The binder covers a helical surface of a LysR-family helix-turn-helix regulatory protein from Sporolactobacillus, where a patch of leucines is bordered by polar and charged side chains. The binder is an antibody Fv, with its heavy chain (HC) and light chain (LC) each numbered sequentially. Residues without a chain label belong to the target. Every structure and every verdict on binding here comes from computation, not measurement.

Target sequence: MTIDQLETFLAVVNNKGFRHASRKLFLTQPTVTTRIQMLERELNATLFIRSRRHFSLSNQGAVLLPYAQTILLLYHQAKEELRNA

Starting Fv: VH: EVQLQESGPSLVKPSQTLSLTCSVTGDLIANYVWSWIRKFPGNKLEYMGYIGEDWFIDYHPSLKSRISITRDTSKNQYYLQLNSVTTEDTATYYCARSSLKYWGQGTSVTVSS VL: DIVLTQSPATLSVTPGDSVSLSCRASQSIGDFLHWYQQKSHESPRLLIKYASRLLSGIPSRFSGSGSGTDFTLSINSVETEDFGMYFCQQGYLMPATFGGGTKLEIK

In the starting model, our first reference, HC F56 lies against L10, L72, L73 and H76, while CDR-H3 makes polar contacts with Q77 and E80, and CDR-L3 sits around T70.

The first step pairs LC Y92F with LC L93I and is predicted to be tolerated, leaving the rank about level. The backbones of LC Y92 and LC M94 originally hydrogen-bond to T70, and LC L93 rests on P66 and Y67. These contacts disappear, and both new residues merely graze T70. The contacts do not explain why this costs so little. The reference stays.

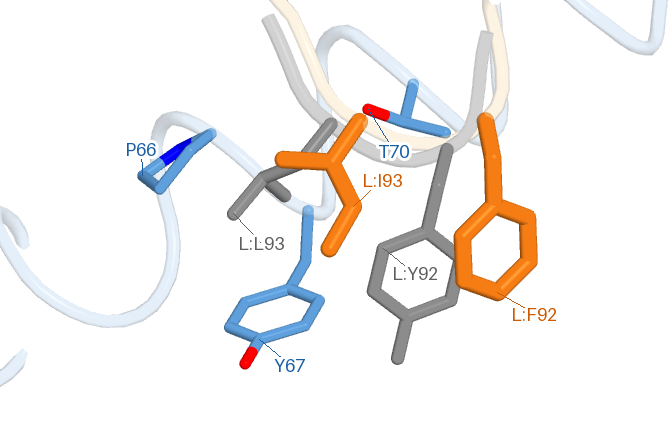
LC L93I and LC Y92F near P66, Y67 and T70, with old side chains gray, new ones orange and target residues blue. Dashes in these pictures mark polar contacts in a single prediction; the text counts only contacts that most of the models share.

With LC Y50N and LC M94H, the design ranks lower and is set aside. LC Y50 only brushes L74, Q77 and E81, whereas LC M94 lies against L73 besides its backbone bond to T70. The variant cannot be placed reliably, so its contacts are unknown. A rigid, polar histidine may suit that leucine less than methionine does, but either substitution could be responsible.

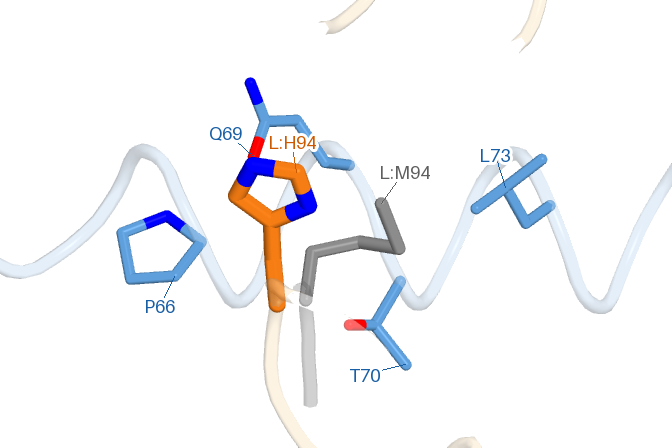
LC M94H, laid onto the reference pose, beside P66, Q69, T70 and L73.

Combining HC F56H with LC M94H is predicted to be severely damaging, and neither is kept. Again the model gives no dependable placement. Both original side chains touch L73, and HC F56 also reaches L10, L72 and H76, so the pair plausibly puts too much polarity against the leucine patch.

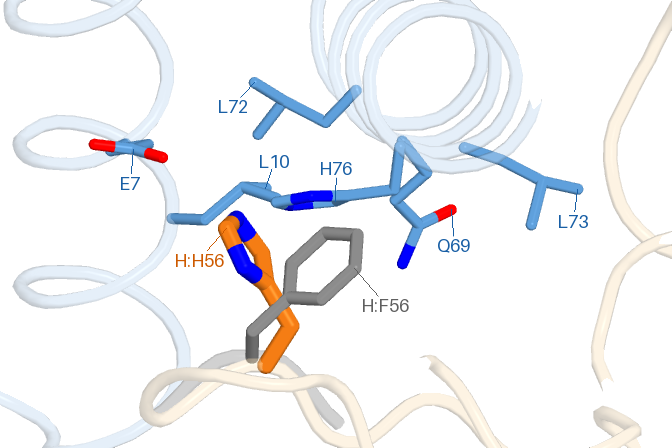
HC F56H among L10, L72, L73 and H76.

HC Y32G with HC Y50K ranks about the same as the reference, which is retained. Glycine gives up the tyrosine's packing against E80 and R83. HC K50 still touches L73, presumably through its aliphatic stem, and hydrogen-bonds to Q69 as HC D58 ceases to. At R83, a salt bridge from HC D27 replaces the backbone bond from HC N31. Gains and losses may simply cancel.

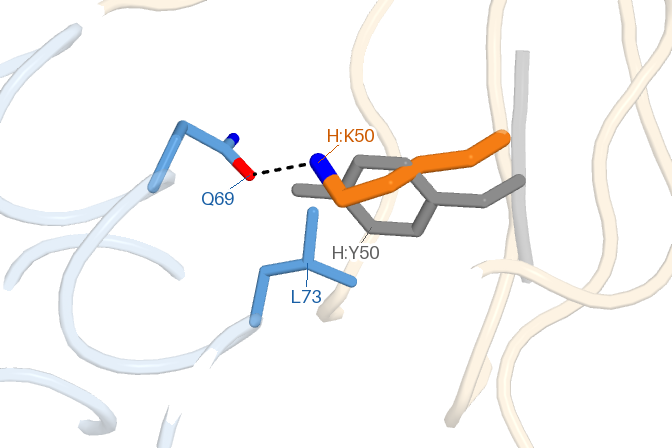
HC Y50K beside Q69 and L73.

Next come HC D58A and HC S99Y, and the design ranks far higher, becoming the reference. Alanine stays against Q69 but loses the aspartate's hydrogen bond, while HC Y50 gains one to the Q69 backbone. HC Y99 trades the serine's bond to E80 for packing against L74 and Q77, and HC V33 now reaches L73. Removing a charge near the leucines and covering more nonpolar surface could both help, and this step cannot separate them.

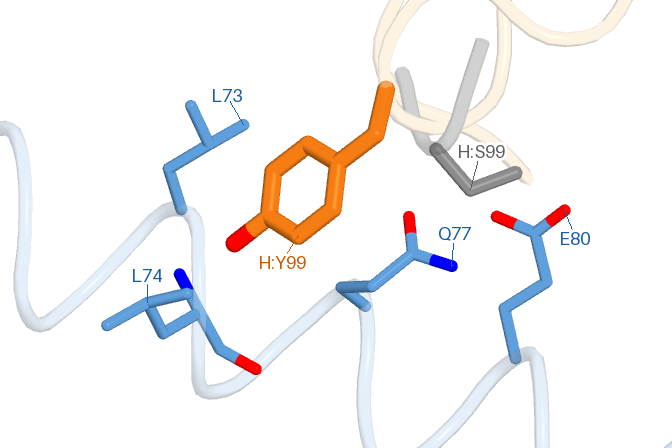
HC S99Y with L73, L74, Q77 and E80.

HC S98A alone is predicted to be damaging and is dropped. In the current reference, HC S98 hydrogen-bonds to E80, whereas alanine only skims L73 and Q77. The missing hydroxyl is the likely cause, since a methyl group offers nothing to a carboxylate.

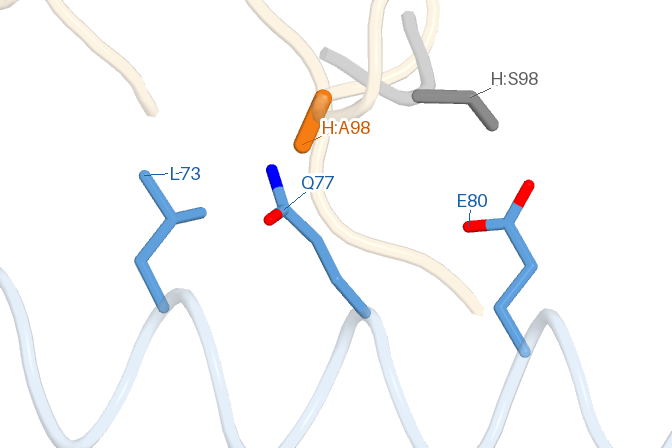
HC S98A near L73, Q77 and E80.

The design carrying LC Y92D ranks far lower, so the tyrosine stays. Old and new residues alike scarcely reach T70, and the only other change is added packing of HC R97 against E80, so the contacts do not account for the fall. Since phenylalanine is tolerated here in the first step, the ring may support the loop, or a negative charge may be unwelcome.

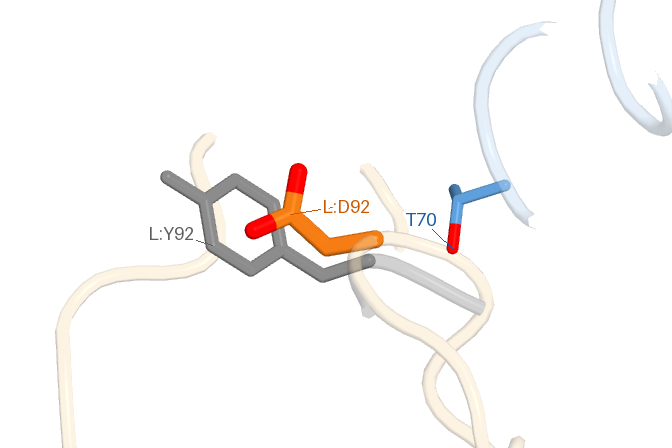
LC Y92D next to T70.

Together, HC F56M and HC R97N are predicted to be advantageous, and both pass into the reference. Methionine keeps the contacts with L72 and H76 but lets go of L10. Asparagine forfeits the salt bridge to E80 and finds no lasting partner on the target. Nearby, however, the backbones of HC V33 and HC S98 gain hydrogen bonds to E80 and Q77 respectively, and HC Y32 returns to R83. Removing the bulky arginine may let these loops settle closer, though the methionine could equally contribute.

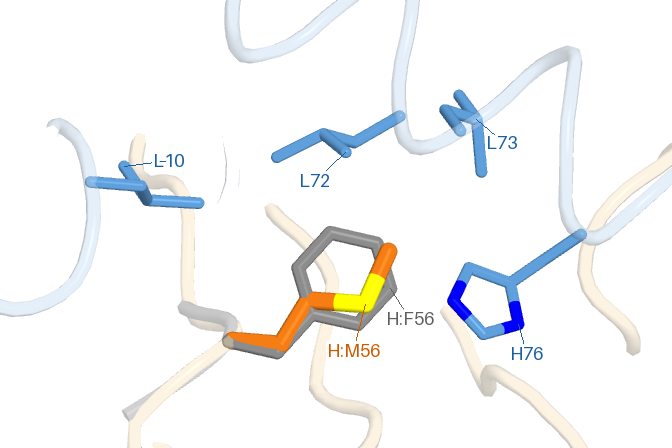
HC F56M with L10, L72, L73 and H76.

HC Y99N plus LC M94S ranks much lower and is not carried forward. HC Y99 by now spans Q77, E80 and E81, but asparagine reaches only Q77, and HC S98 loses its bond to E80. LC S94 keeps the backbone bond to T70, touches P66 and adds a hydrogen bond to Q69, yet lacks the methionine's packing against T70. The new polar contact apparently cannot make up for what goes with the larger side chains.

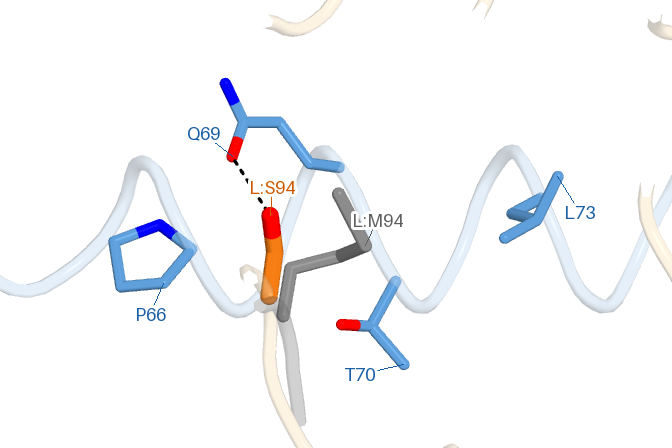
LC M94S beside P66, Q69, T70 and L73.

The single substitution LC Y50F is predicted to be tolerated, with no real change in rank or any change of reference. The tyrosine only grazes L74 and Q77, and phenylalanine has no persistent contact. The hydroxyl seems to matter little at this edge of the interface.

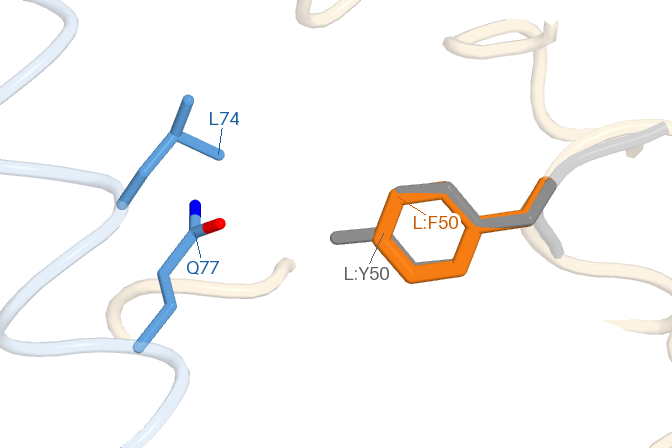
LC Y50F near L74 and Q77.

With LC A96L, the design ranks higher and takes over as the reference. Alanine makes no consistent contact with the target, whereas leucine reaches L73. Because the substitution comes alone, the gain belongs to it, probably because the longer hydrophobic side chain fills space beside the target's leucine.

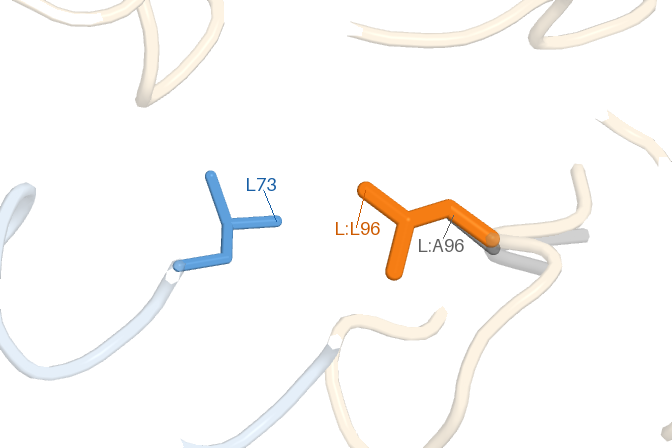
LC A96L and the target's L73.

Introducing HC N31D and HC Y99S leaves the rank essentially unchanged, and the reference stands. HC N31 barely meets E80 and R83, while the aspartate forms a backbone hydrogen bond to R83. Serine retains contact with Q77 but loses the tyrosine's packing against E80 and E81 and its hydrogen bond to N84. Either the gain at R83 compensates, or the tyrosine matters less than its broad footprint suggests.

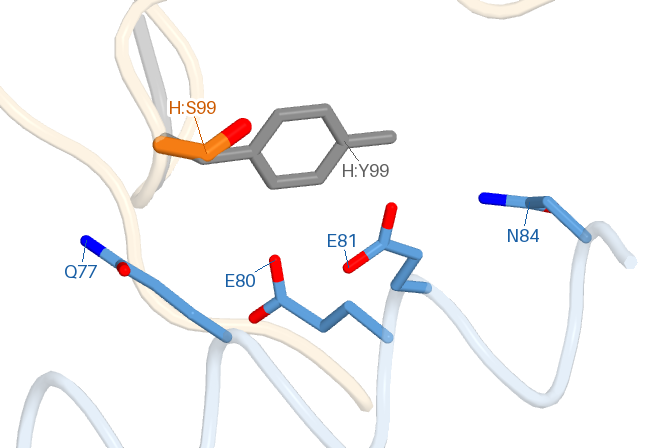
HC Y99S with Q77, E80, E81 and N84.

HC I57V is predicted to be neutral and is not adopted. Valine preserves the backbone hydrogen bond to N14 and adds packing against the same residue. A main-chain bond can readily survive an exchange between similar branched side chains.

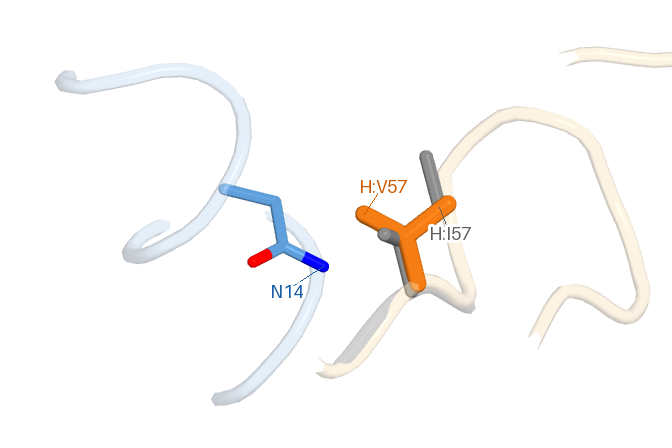
HC I57V beside N14.

Pairing HC Y50L with HC I57S is predicted to be damaging, so both are discarded. Leucine still touches L73 but cannot make the tyrosine's hydrogen bond to the Q69 backbone, while serine keeps the main-chain bond to N14. The lost bond is a plausible cause, and the lysine tolerated earlier at HC position 50 does bond to Q69. Serine might also loosen the loop.

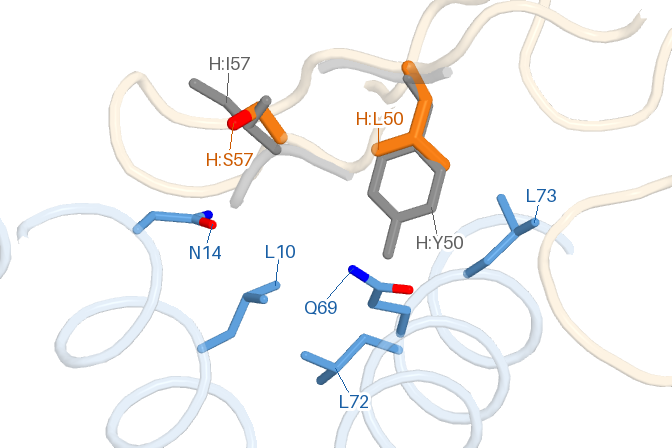
HC Y50L and HC I57S with L10, N14, Q69, L72 and L73.

A step combining HC Y32F and LC F32L ranks level with the reference and does not replace it. HC F32 lies against E80 and R83 as the tyrosine does, and LC L32 maintains the contact with L74. Neither the HC hydroxyl nor the LC ring appears necessary while that packing survives.

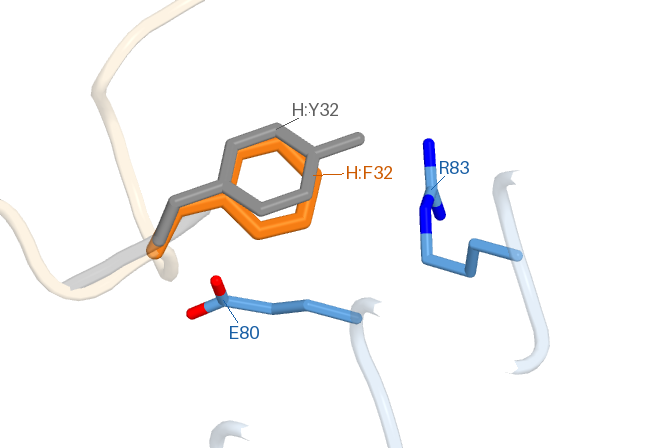
HC Y32F against E80 and R83.

The best design overall is the reference established by LC A96L, which also carries HC F56M, HC D58A, HC R97N and HC S99Y. It ranks far higher than the start, and its interface is predicted with confidence.

Final Fv: VH: EVQLQESGPSLVKPSQTLSLTCSVTGDLIANYVWSWIRKFPGNKLEYMGYIGEDWMIAYHPSLKSRISITRDTSKNQYYLQLNSVTTEDTATYYCANSYLKYWGQGTSVTVSS VL: DIVLTQSPATLSVTPGDSVSLSCRASQSIGDFLHWYQQKSHESPRLLIKYASRLLSGIPSRFSGSGSGTDFTLSINSVETEDFGMYFCQQGYLMPLTFGGGTKLEIK

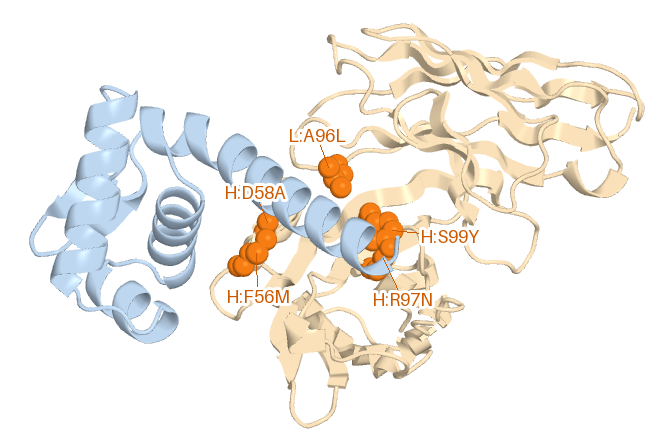
The whole final complex, with the target pale blue, the binder pale orange and side chains that differ from the start as orange spheres.

The predictions favor hydrophobic cover for the target's leucines: HC M56 at L72, HC Y50 and LC L96 at L73, and phenylalanine or leucine at LC position 32 for L74. Of these, LC L96 has the cleanest evidence. Near Q69 and T70, they favor a small, uncharged HC A58, a hydrogen-bond donor at HC position 50 and methionine at LC position 94, though each preference rests on paired substitutions.

On the polar side, the models favor the HC S98 hydroxyl facing E80, supported by backbone bonds to Q77 and E80. The salt bridge from HC R97 appears dispensable, and HC Y99 covers this region well without being clearly essential. HC W55, against A11, K24 and L25, and LC K49, paired with E81, also carry contacts but remain untested. Conservative exchanges at the rim make little predicted difference. The changes to avoid are aspartate at LC position 92, loss of the HC S98 hydroxyl and, more tentatively, histidine at HC position 56 or histidine or serine at LC position 94.